Engineer: The target is gamma-butyrobetaine hydroxylase-like N-terminal domain-containing protein.

Its sequence: MSAAPLVPTELRLRRAERRLEVAWPDGVRHSLPAEYLRAESPSAEVQGHGPGQKKLVSGRRHVGIMALEPVGHYAVRILFDDLHDTGIYSWTVLRRMGEEQEAWWPAYEAELASKGLSRDPSARPDRAEAGGACKTNGCG

The starting minibinder: DEELLEELKRLVEELKKRAKEEGGELMAFYDEDAGTLYFMVEFPSEIWLRLIKVDGNFKEKIEEAFNEYIKLVKQ

Backbone model:
Amino acid sequence: MSAAPLVPTELRLRRAERRLEVAWPDGVRHSLPAEYLRAESPSAEVQGHGPGQKKLVSGRRHVGIMALEPVGHYAVRILFDDLHDTGIYSWTVLRRMGEEQEAWWPAYEAELASKGLSRDPSARPDRAEAGGACKTNGCG
Amino acid sequence: DEELLEELKRLVEELKKRAKEEGGELMAFYDEDAGTLYFMVEFPSEIWLRLIKVDGNFKEKIEEAFNEYIKLVKQ
Repeated sequence: MSAAPLVPTELRLRRAERRLEVAWPDGVRHSLPAEYLRAESPSAEVQGHGPGQKKLVSGRRHVGIMALEPVGHYAVRILFDDLHDTGIYSWTVLRRMGEEQEAWWPAYEAELASKGLSRDPSARPDRAEAGGACKTNGCG
Repeated sequence: DEELLEELKRLVEELKKRAKEEGGELMAFYDEDAGTLYFMVEFPSEIWLRLIKVDGNFKEKIEEAFNEYIKLVKQ
């Protein structure tokens, strides 16, 4: 007998802490940093249109969530303060993100490091972008 | 049914007024197919979204959730 997809009982956005807390009917609770939600956004802008096209989002250590917009009865759209607003997080996606957080977050940090990128927004706005991506400190 | 929907409307309108009195905003959406009330309360510091099955004691569950949020915001 297959289980129906779980639907959360509560979402709580804690603005100052930049975390979305999700409670589930089986008693599980997840606390998802806004940065994590942003980096793993299900939007095509981040995930691309096929395998291997996912973008590595960087510079978002301080990203916040501005709003939550329910989408039907299966998802929530999250509006981030970096103006990314195209991610629609199904309950299945949110559940998986919570369950995989302990594995995915360190992998994300390691990937940033391997490419000379940083969570810090110091990839700052010199026009050159990010100041020469990856040149030594200019990357970091 | 129609009687249930009217009860929900009245409760939601009352809670909207109470939320405004506390400096917040309440929005609600009832999904008849799922029998679920989407109940969202926003304050400057937090947004709460609760999904509540509308069954035999739904008014108590909704009131309890609302009062909890008001208490937490006032801390």

Analyst: None of these binders has been made or assayed, so every structure and binding outcome is a prediction.

Engineer: What does the binder mutation E46Y do to predicted affinity?

Analyst: It reduces it sharply. E46, on the binder's third strand, forms a salt bridge with target R12. Tyrosine removes that charge, and the variant has no reliable docked position. The starting design stays as the template, the one we build on.

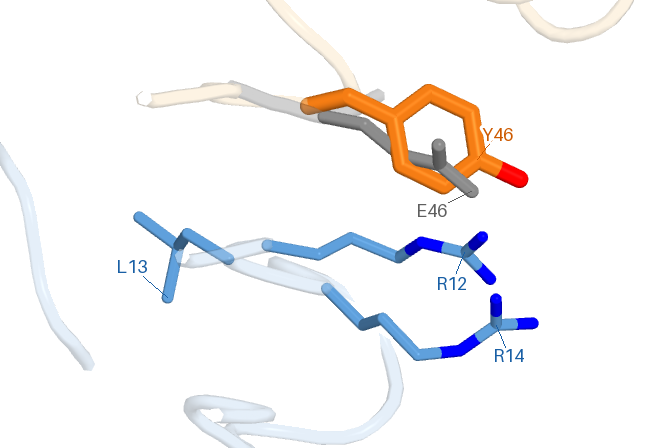
E46Y beside target R12, L13 and R14, with the old side chain gray, the new one orange and target residues blue. Each close-up shows one of several predicted models, with close polar atoms joined by dashes; the description keeps to bonds found in a majority of the models.

Engineer: Is binding gained or reduced with Y69I?

Analyst: Gained, by prediction. Y69, on the binder's second helix, hydrogen-bonds to target E10, whereas isoleucine makes no lasting target contact. The contacts don't explain the gain. Y69I joins the template.

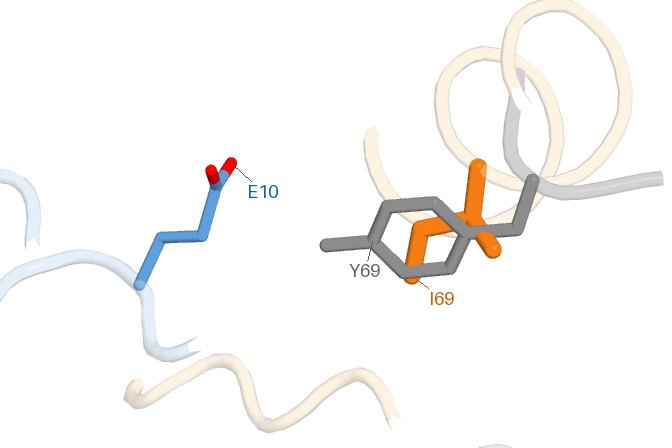
Y69I with target E10.

Engineer: Would L49F make a stronger or weaker candidate?

Analyst: Much weaker, the prediction says. Binder L49, on the third strand, pairs its backbone with target L11 and packs against L11 and P70. Phenylalanine keeps all that and also reaches target W91. Despite the added contact, the ring may be too bulky for this spot.

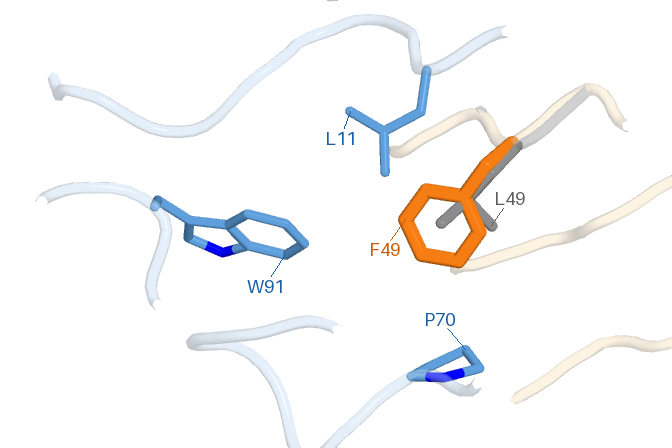
L49F among target L11, P70 and W91.

Engineer: Would swapping the template for the E46F variant improve our hit?

Analyst: No, it's a large predicted setback. Phenylalanine rests against target R12 but cannot form the salt bridge. The binder shifts, gaining some packing through F29 and I47, but its D31 and Y38 lose hydrogen bonds to target H73, and its E42 loses a salt bridge to target R15. Both aromatic replacements fare badly, suggesting that the negative charge matters.

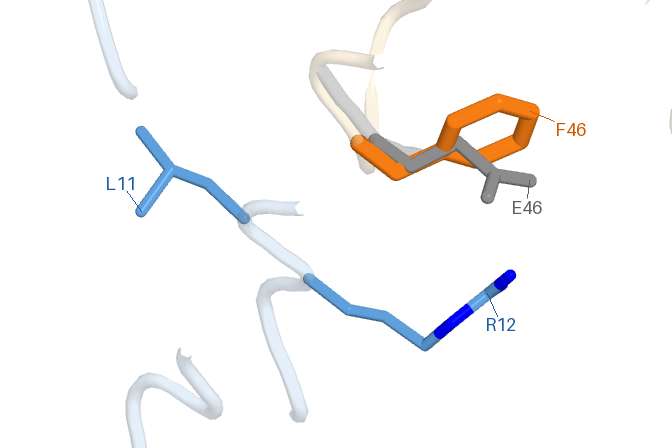
E46F near target L11 and R12, with the old binder overlaid on the new pose.

Engineer: What does E42G+E46M+R50E do to affinity?

Analyst: Predicted affinity drops steeply, and no dependable complex emerges. The original residues form salt bridges with target R15, R12 and E10, respectively. Those charge pairings are removed, and binder E50 would probably repel target E10, though this step can't separate the effects.

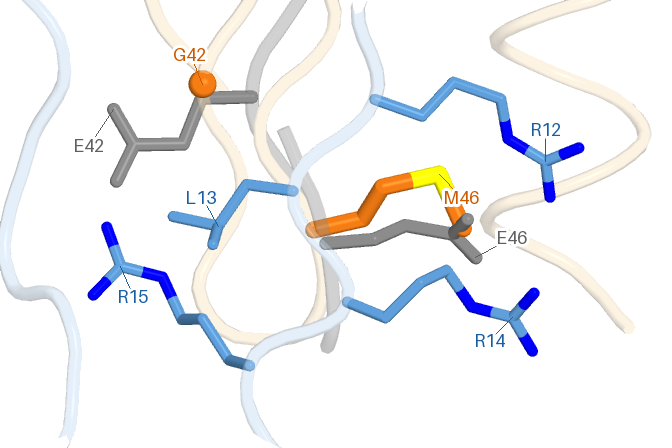
E46M and E42G along target R12, L13, R14 and R15.

Engineer: Do we gain or lose binding with L49Q?

Analyst: We lose a great deal in the prediction, and the binder's placement becomes uncertain. Glutamine puts a polar amide where leucine meets the nonpolar target L11 and P70, and burying it there is probably costly.

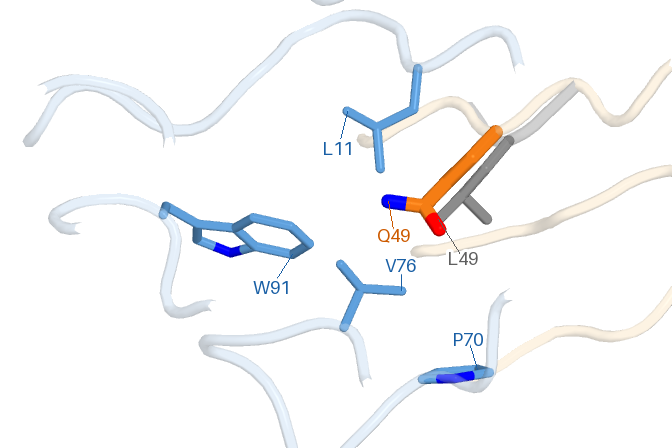
L49Q with target L11, P70, V76 and W91.

Engineer: Is E42H+L49R+L72A a stronger or weaker candidate?

Analyst: Far weaker, as modelled. The pose moves, and binder R49 pairs its backbone with target T9 instead of L11, lying against V7 and W91. Binder H42 trades the salt bridge with target R15 for packing against P70, while A72, on the second helix, loses a glancing contact with target R12. The hydrogen bonds to target H73 also go. A charge at binder position 49 may displace the strand, but that mutation isn't isolated.

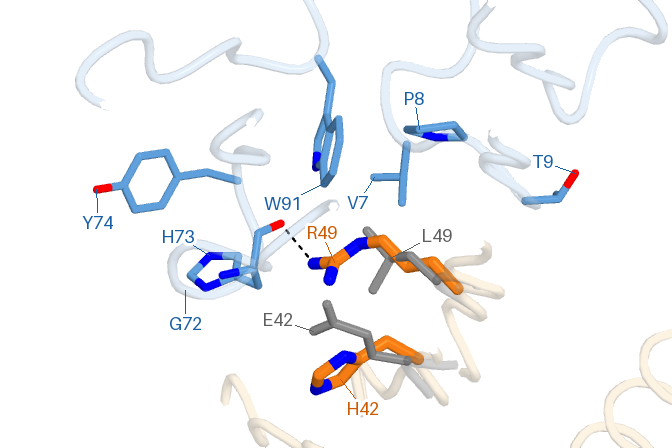
L49R and E42H with target V7, T9, H73 and W91, the old binder superimposed on the new pose.

Engineer: Would putting L51I into the template improve our hit?

Analyst: Yes, it's a predicted improvement. This third-strand position keeps its backbone hydrogen bond to target T9, and isoleucine also nestles against target V7, P8 and W91. Elsewhere, binder M40 and I47 pick up target P70 and A67, respectively. Isoleucine branches near the backbone, which suits strands and may fit this nonpolar patch better. L51I carries forward.

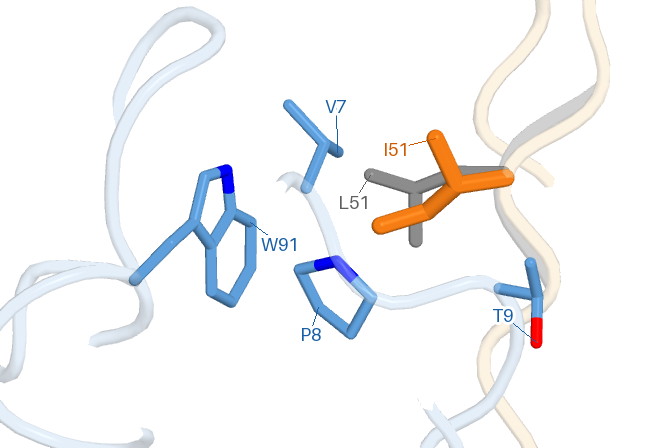
L51I beside target V7, P8, T9 and W91.

Engineer: How does I47N affect affinity?

Analyst: It's predicted to reduce it greatly. Binder I47, also on the third strand, pairs its backbone with target L13 and packs against L13, R15, A67 and L68. Asparagine yields no convincing pose, plausibly because it is polar and less suited to a strand.

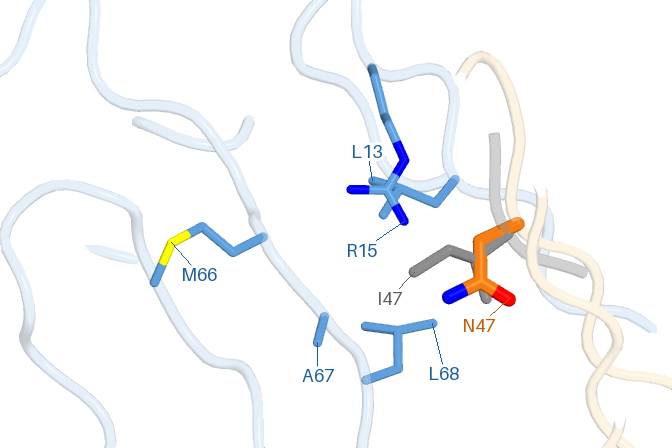
I47N among target L13, R15, M66, A67 and L68.

Engineer: Is binding gained or reduced with F29R+Y38F+R50K?

Analyst: Gained, as computed, so all three enter the template. On the binder's first strand, R29 hydrogen-bonds to the backbone of target G72, which phenylalanine only grazes. On its second, F38 gives up the hydrogen bond to target H73's backbone but packs against both H73 and P70. Binder K50 preserves the packing and salt bridge with target E10.

Elsewhere, binder A34 meets target H73, binder E68 comes near the like-charged target E10, and the binder's M40 and I47 shed some packing. No single mutation can take the credit.

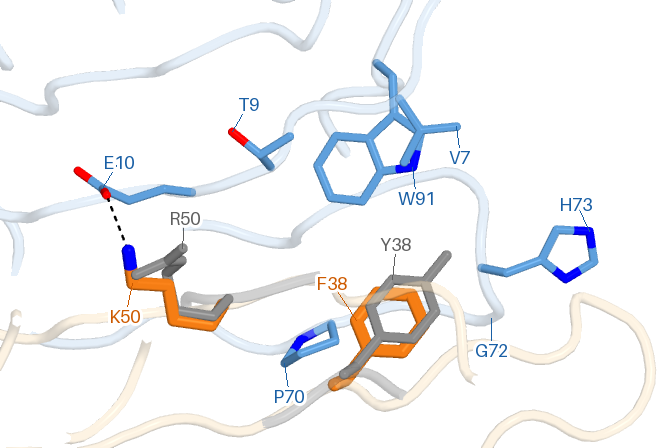
Y38F and R50K with target E10, P70, G72 and H73.

Engineer: Would E42S+E68D+L72M be stronger or weaker?

Analyst: Neither; predicted binding is about equal, so the template stays. Binder S42 loses the salt bridge to target R15, D68 no longer sits close to target E10, and M72 brushes target R12 as leucine does. Less repulsion might offset the lost attraction, or both might matter little.

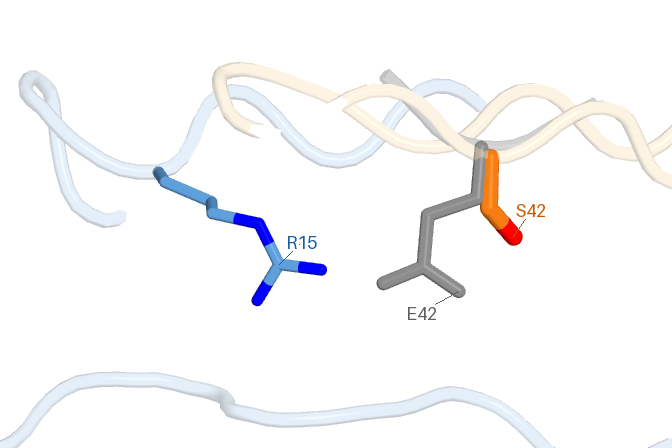
E42S beside target R15.

Engineer: Would switching to E21R+W48Y+V73G improve our hit?

Analyst: No, it's a predicted setback. Binder W48, on the third strand, lies across target E10 and R12. Tyrosine packs against and hydrogen-bonds to R12 but leaves E10, while binder E46 gains a salt bridge to target R14. Binder positions 21 and 73, on the first and second helices, have no steady target contact before or after. The smaller ring or a helix loosened by glycine could be responsible, but neither is isolated.

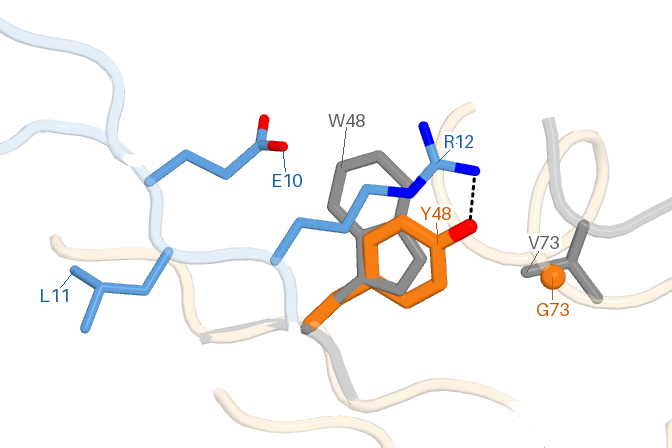
W48Y and V73G with target E10, L11 and R12.

Engineer: What does I47V do to affinity?

Analyst: It leaves predicted affinity about the same, and isn't kept. Valine retains the backbone pairing and packing with target L13 but loses R15, and binder F38 parts from target P70. Given the asparagine result, a branched, nonpolar side chain seems more important here than exact size.

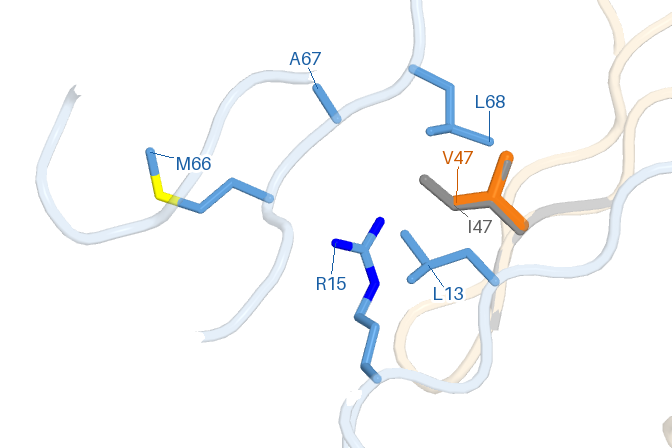
I47V near target L13, R15, M66, A67 and L68.

Engineer: Does F58Y gain or lose binding?

Analyst: Neither, by prediction, and the template holds. Both rings, on the binder's second helix, lack steady target contact, which probably explains the tolerance. Binder F38 again loses target P70 without evident cost.

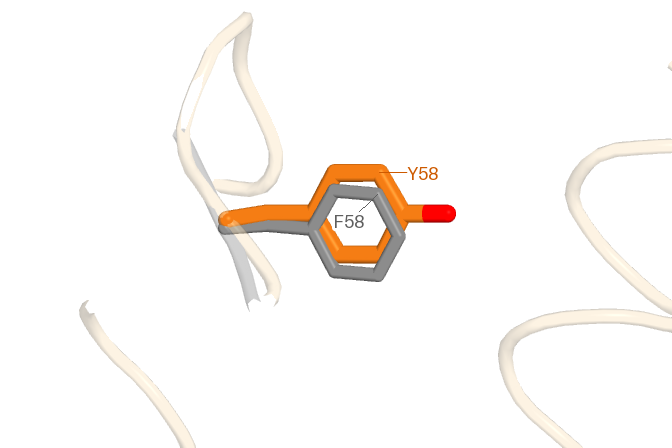
F58Y, with no target residue close enough to draw.

Engineer: Is P44G+I51A+E68R a stronger or weaker candidate?

Analyst: It's expected to be far weaker. Binder A51 only skims target V7, P8 and T9, losing the backbone bond to T9 and the packing with W91. In the binder's loop, G44 keeps the backbone hydrogen bond to target R15, and on its second helix R68 removes the like-charge pairing with target E10.

Binder R29 gains a hydrogen bond to target P70's backbone as binder F38 loses that residue, and binder E46 adds a salt bridge to target R14. Alanine's small size is a plausible cause, though glycine's flexibility or R68 could contribute.

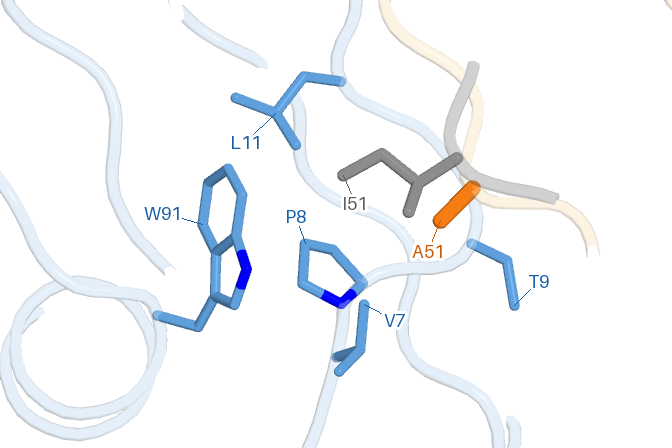
I51A with target V7, P8, T9, L11 and W91.

Engineer: Would E21R alone improve on the template?

Analyst: No, it's a lateral change in predicted binding, and isn't adopted. Neither side chain engages the target. That suggests the setback with E21R+W48Y+V73G comes from W48Y, V73G or the combination.

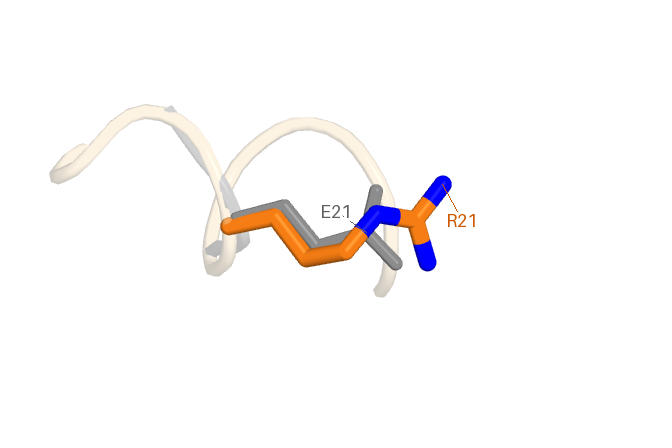
E21R, with no target residue near enough to show.

Engineer: Which design comes out best overall?

Analyst: The one carrying F29R+Y38F+R50K+L51I+Y69I. It is predicted to bind far better than the start, with a confidently modelled interface.

Its sequence: DEELLEELKRLVEELKKRAKEEGGELMARYDEDAGTLFFMVEFPSEIWLKIIKVDGNFKEKIEEAFNEIIKLVKQ

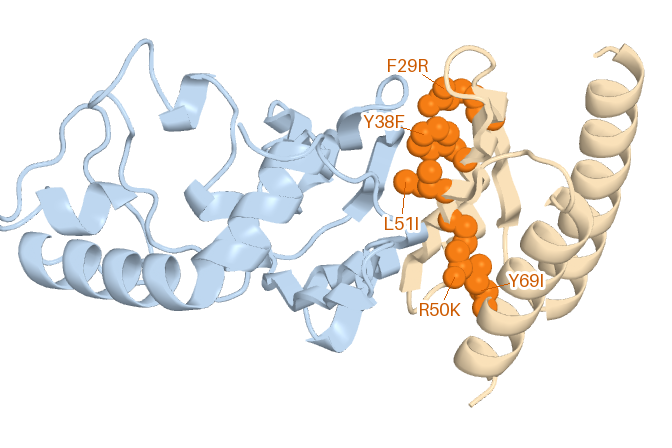
The final complex, with the target pale blue, the binder pale orange and side chains that differ from the start as orange spheres.

Engineer: What does this target want from a binder?

Analyst: The predictions favor a strand whose backbone pairs with target T9, L11 and L13, with well-fitted nonpolar side chains at alternating binder positions: isoleucine or valine at 47, leucine at 49 and isoleucine at 51. On the strand's other face, they favor glutamate at 46 for target R12, a positive charge at 50 for target E10, and probably tryptophan at 48 spanning both. Binder R29 and F38 cover target G72, P70 and H73, though their benefit appears only in a combined step, and the salt bridge from binder E42 may be dispensable.

The predictions argue against aromatic rings at binder position 46, polar side chains at 47 or 49, extra bulk at 49 and, less certainly, shrinking 51 to alanine.